Designing a nanobody against a Sua5/YciO/YrdC/YwlC family protein

The target is a bacterial protein of the Sua5/YciO/YrdC/YwlC family, or possibly one domain of it. Its site combines two helical stretches with their neighboring loops. The binder is a 112-residue nanobody, and numbering runs sequentially along each chain. All structures and binding outcomes here are computed, with no measurements behind them.

Target sequence: MHTVLLAQTDTTVGFLSQDARKLALIKERPDNKPFIQSFDSLQRYSEMGGRVPQKFKNRVRRSKAKTFVINNRSIRIVSSGEHHHLLKQYGWLYSTSANAKGCAFERGFAQSQADIVVEDSRGLYEGKPSSIYRLNAKQIKRLR

Starting binder: EVQLVESGGGLVQAGGSLRLSCVASGITVDKHTMAWYRQPPGNERDWVATISLLKISEADSVKGRFTVSRDNAKNTLYLQMNSLEPEDTATYYCWDRRNKIWGQGTLVTVSS

Predicted complex (target, then binder):
Amino acid sequence: MHTVLLAQTDTTVGFLSQDARKLALIKERPDNKPFIQSFDSLQRYSEMGGRVPQKFKNRVRRSKAKTFVINNRSIRIVSSGEHHHLLKQYGWLYSTSANAKGCAFERGFAQSQADIVVEDSRGLYEGKPSSIYRLNAKQIKRLR
Amino acid sequence: EVQLVESGGGLVQAGGSLRLSCVASGITVDKHTMAWYRQPPGNERDWVATISLLKISEADSVKGRFTVSRDNAKNTLYLQMNSLEPEDTATYYCWDRRNKIWGQGTLVTVSS
């Protein structure tokens, strides 16, 4: 999938795609650092080779607006809500905030870079960033 | 220091054409996301067109009439404006997204 979406996520308005290279071009990031990968379910993450210790599965499955760093990969499980419905169509998407670093969200620019604008009743707005946690076999530790 | 200098504005009758230029220094225009905005008298700045590392896009209100391009050898962005209407009257600004730098603007007045 090479389409770039502009949509309200579970946290903030973002660009979404399975094509990380296109997201990198929009964000002017030539370093190829991975973007957050959002999944429609924990099962989807597992089917793609992801692992979460059994004792943490319900916590991850029920998480809201939380990003988990697992083996240096940033992932999010979005199992309910309006953003879930979008993710379910693709299974998973890379995501990044639609604003430039240090800038507020600007709809004209953001719309100019997307192939499709997906807008539900929430509209498109800048929200609070997710909490970030490191997750390994022993613990879930808040990083931010 | 990054500087953006717009030129090419002026008075034109409805239906006419103008070509705006934005000469950049301190950056390389083909490495940056750049945009054109306009501010009608007494109103907020509106997005007109963007040229990014991914693609070129124009606002619906100007699509088919305005064309964005760049000349990397001259480090210049252009806005070719055709079929101008009185509603296009505004000060036009060039913008560099990465550095958050605006030019000083060039006034376009479209008379009916």

On the target, the site spans K22 to E28 and A100 to D115. The binder's CDR2 reaches both stretches, while T33 in CDR1 and R98 in CDR3 hold target E28. Framework residues Y37 and W47 meet the helix region around target E106, G108 and S112. Each step edits the current lead, initially the starting binder, and is compared with it.

The first step is S52T in CDR2, where the serine hydrogen-bonds to target Q113. The edit is predicted to weaken binding sharply. No reliable bound arrangement emerges, so there are no new contacts to inspect. Threonine keeps the hydroxyl but adds a methyl branch, which may not fit here.

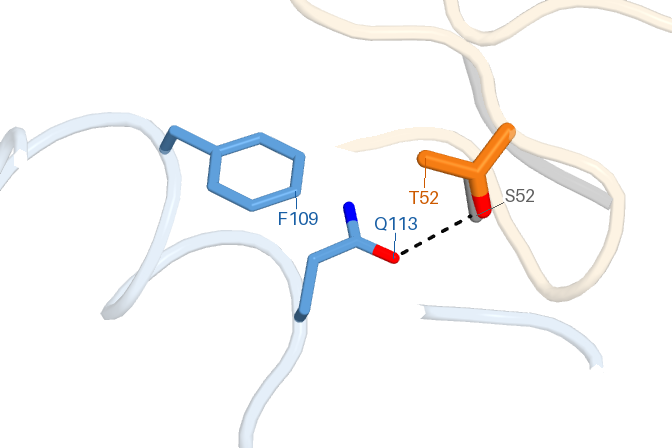
S52T near target F109 and Q113, with the old side chain gray, the new one orange and target residues blue. These views use one predicted model apiece and draw its polar contacts as dashes; the description keeps to bonds found in a majority of the models.

Next is R97Y in CDR3. The arginine lies against target A100 and F109, hydrogen-bonds to the backbone of I26 and sits near the like charge of K27. Predicted affinity is roughly maintained, and the lead stays. Tyrosine keeps the packing but lacks the hydrogen bond, and binder T50 loses its hold on target F109 and S112. Relief from charge repulsion may offset these losses.

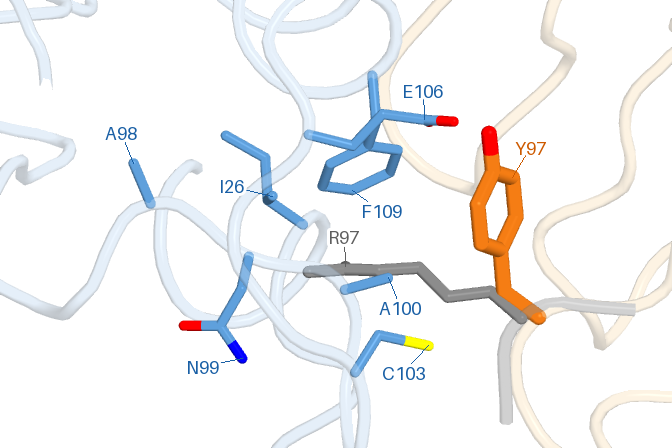
R97Y among target residues including I26, A100 and F109.

S57G removes a CDR2 side chain that rests on target S112, at a position that hydrogen-bonds to that residue's backbone. It is predicted to make a better binder and becomes the current lead. Glycine only grazes S112, and binder T50 also loses its hydrogen bond there, but binder K55 gains a backbone hydrogen bond to target Q113. Extra room or flexibility may let the loop settle more favorably.

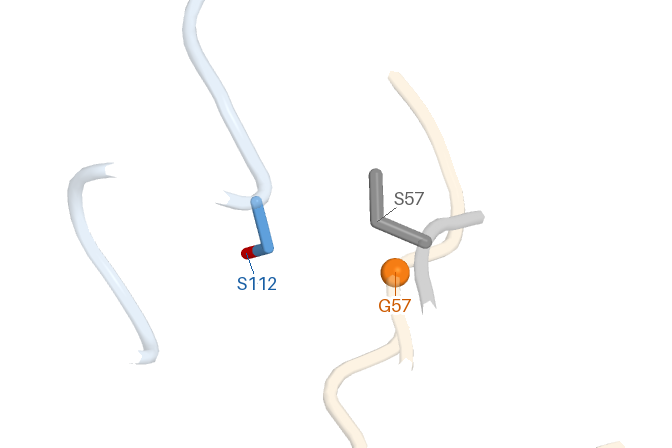
S57G beside target S112.

R97E reverses the charge of the arginine, which in this lead rests on target A100 and F109. What follows for predicted binding is impairment. Glutamate forms a salt bridge with target K27 but gives up that packing. Binder K100 also shifts from target G102 and C103 toward K101 and the like-charged K27. The salt bridge, and a new bond from binder T33 to the target I26 backbone, apparently cannot make up for this.

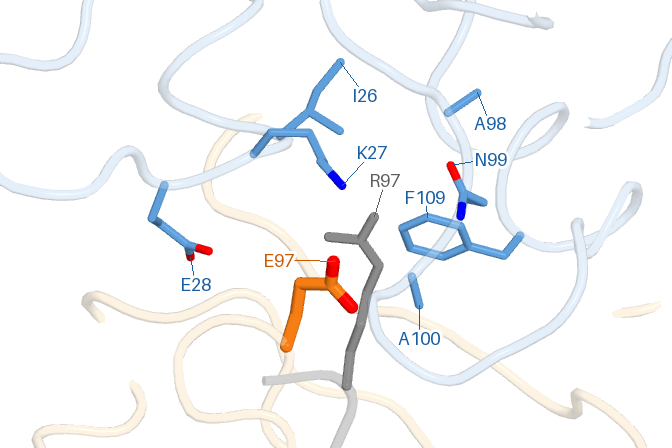
R97E with nearby target residues including K27, A100 and F109.

L54A shortens a CDR2 leucine that nestles against target K22, L25 and I26. Computed binding goes down. Alanine reaches only I26, and is probably too small to cover this largely hydrophobic patch of helix.

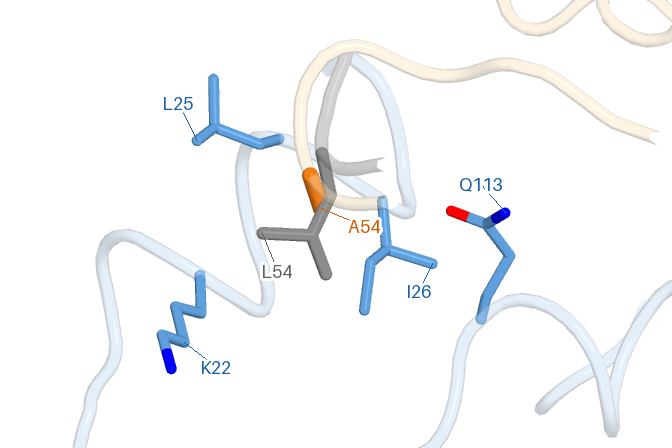
L54A facing target K22, L25 and I26.

K55R alters a CDR2 lysine that forms a salt bridge with target D115, lies along Q113 and makes hydrogen bonds involving the backbone at Q113 and A114. The edit has little predicted effect on binding and is not kept. Arginine preserves the salt bridge and the Q113 contacts, which probably explains the tolerance, though it loses the A114 bond and approaches the positive target K22.

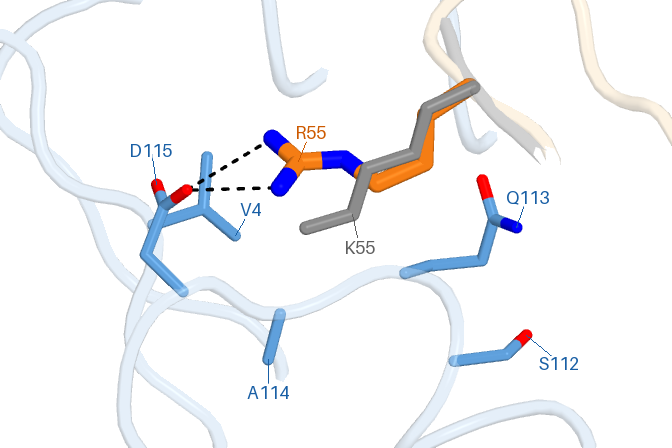
K55R near target Q113, A114 and D115.

K55Y puts an aromatic ring in place of the same lysine, the partner of target Q113, A114 and D115. Predicted affinity decreases steeply. The model finds no dependable placement for the binder, so the cause is uncertain. This version of the loop may be unable to accommodate the ring or spare the charge.

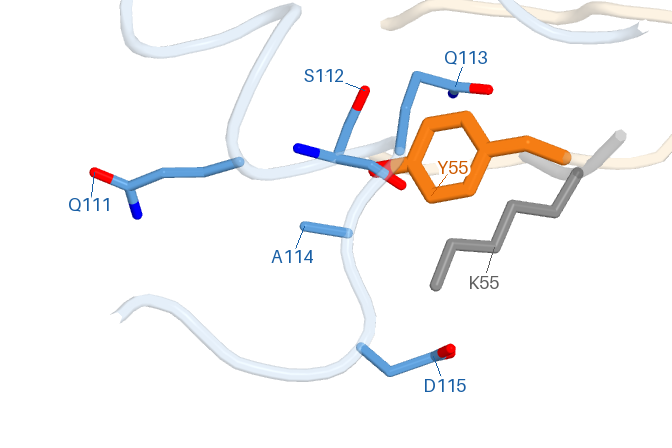
K55Y laid onto the earlier design's pose, near target Q113, A114 and D115.

K100T replaces a CDR3 lysine that lies over target G102 and C103. The binder is predicted to be essentially unchanged, and the lead stays. Threonine still touches C103, suggesting that neither the length nor the charge of lysine matters much here.

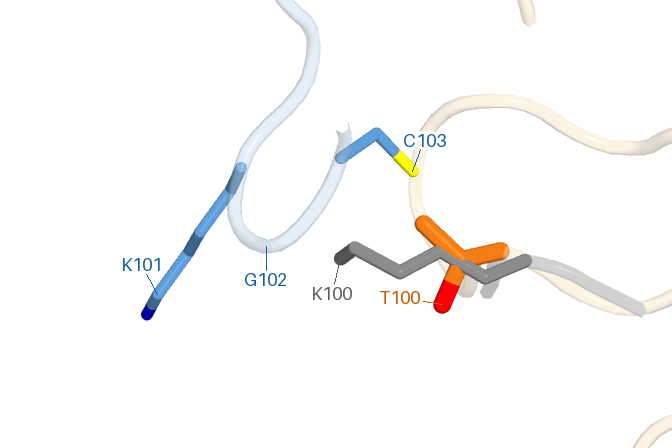
K100T beside target K101, G102 and C103.

S52G removes the CDR2 hydroxyl that hydrogen-bonds to target Q113. The predicted result is enhanced binding, and the edit joins S57G in the current lead. Glycine has almost no contact with Q113, but binder K55 now packs against target A114, and binder W95 against target F109. Together with the threonine result, this suggests that space at position 52 is worth more than a hydrogen bond.

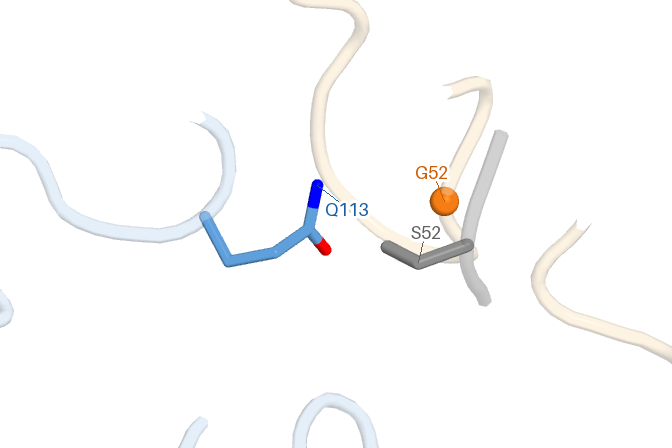
S52G beside target Q113.

D30S in CDR1 changes an aspartate with no lasting target contact. Computed binding is flat, and the edit is dropped. Serine makes no lasting contact either, as fits a position outside the interface.

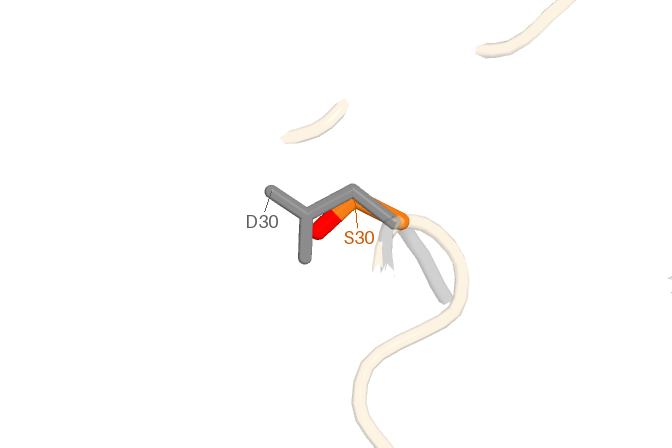
D30S, with no target residue close enough to draw.

R97Y is now tried on the lead carrying both glycines. Here the arginine rests on target A100 and F109 and hydrogen-bonds to the backbones of I26 and K27, close to the positive K27 side chain. The edit is predicted to improve binding greatly and enters the current lead. Tyrosine keeps the A100 and F109 packing, while binder T50 and W95 lose touch with target F109, and binder L54 with target I26. The contacts alone do not explain the gain. A neutral ring plausibly suits this surface, but the same edit made little difference earlier, so the benefit seems to depend on one or both glycines.

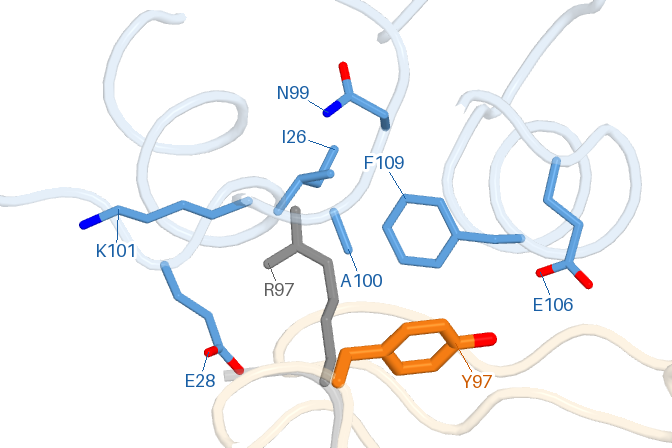
R97Y among target residues including I26, A100 and F109.

N99S changes a CDR3 asparagine that does not steadily touch the target. Predicted affinity holds about level, and the lead stays. Serine also stays clear of the target, and a regained hydrogen bond from binder K55 to the target A114 backbone brings no evident benefit.

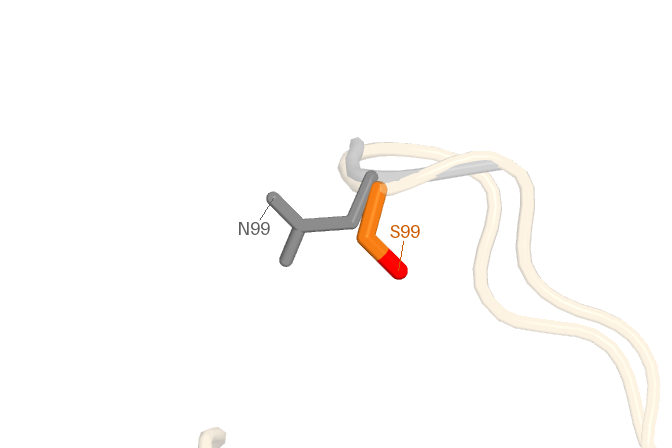
N99S, with no target residue near enough to show.

T28E adds a negative charge in CDR1, replacing a threonine with no consistent target contact. It is predicted to leave binding much as it was and is not kept. The glutamate finds no partner, probably because it is too far from the target.

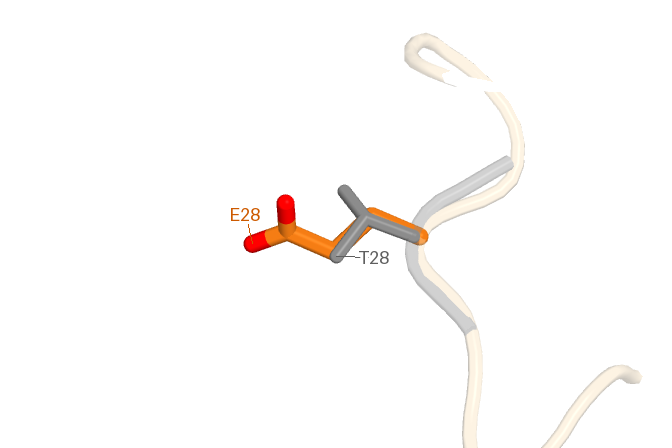
T28E, with no target residue within drawing range.

Y97I swaps the CDR3 ring lying on target A100 and F109 for a branched aliphatic side chain. The predicted consequence is severe impairment. Isoleucine touches the same residues, and only small contact changes appear at binder L54 and K55. Hydrophobicity alone therefore seems insufficient, and the shape, reach or hydroxyl of tyrosine may be what counts.

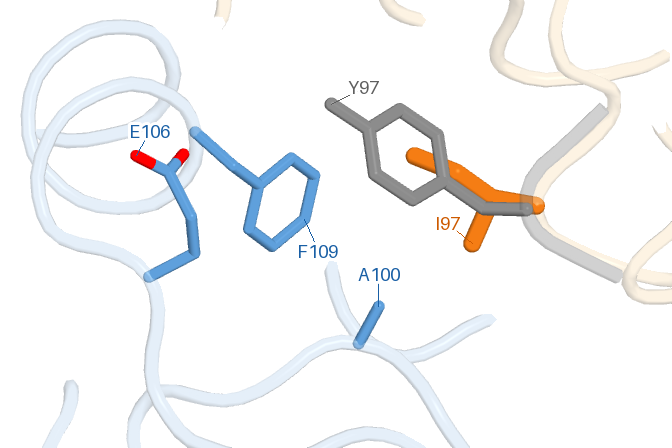
Y97I near target A100, E106 and F109.

K55Y is tried on the lead carrying both glycines and Y97. The lysine here lies along target S112, Q113 and A114, with a backbone hydrogen bond to Q113 and a salt bridge to D115. Computed binding is about flat, so lysine stays. Tyrosine keeps the Q113 bond, hydrogen-bonds to D115 and reaches target V4 and I26, which may compensate for the salt bridge. The contrast with its earlier result suggests that S52G, R97Y or both make the interface more tolerant.

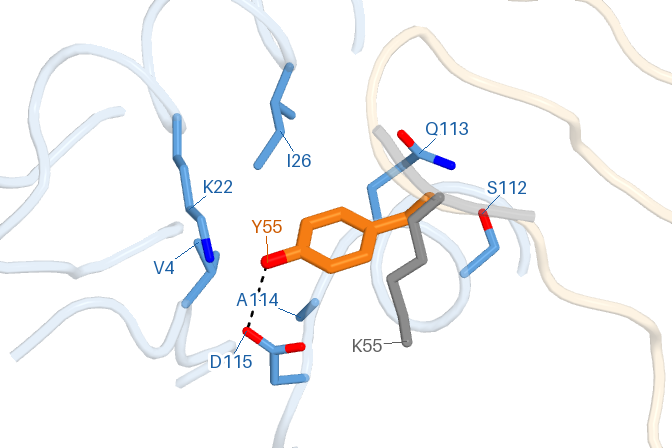
K55Y among target residues including V4, I26, Q113 and D115.

The best design overall carries S52G, S57G and R97Y. It is predicted to bind far better than the starting binder, with a confidently modelled interface.

Final binder: EVQLVESGGGLVQAGGSLRLSCVASGITVDKHTMAWYRQPPGNERDWVATIGLLKIGEADSVKGRFTVSRDNAKNTLYLQMNSLEPEDTATYYCWDYRNKIWGQGTLVTVSS

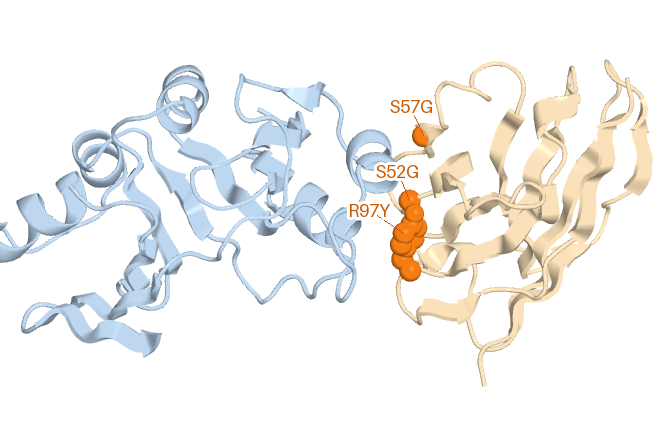
The whole final complex, with the target pale blue, the binder pale orange and side chains that differ from the start as orange spheres.

The predictions favor a binder with tyrosine at position 97 against target A100 and F109, combined with glycines at 52 and 57 beside target Q113 and S112. They favor leucine at 54 to cover target K22 and L25, and a long side chain at 55 that can engage target Q113 and D115. Lysine or arginine serves there, while tyrosine is tolerated only in the later design. Binder T33 and R98 at target E28, Y37 at E106, W47 at G108 and S112, and L53 at L25 complete the modelled interface, though none was varied. Binder positions 28, 30, 99 and 100 appear indifferent to the edits tried. The predictions argue against threonine at 52, alanine at 54, and glutamate or isoleucine at 97, and against assuming that an edit behaves the same way once other positions have changed.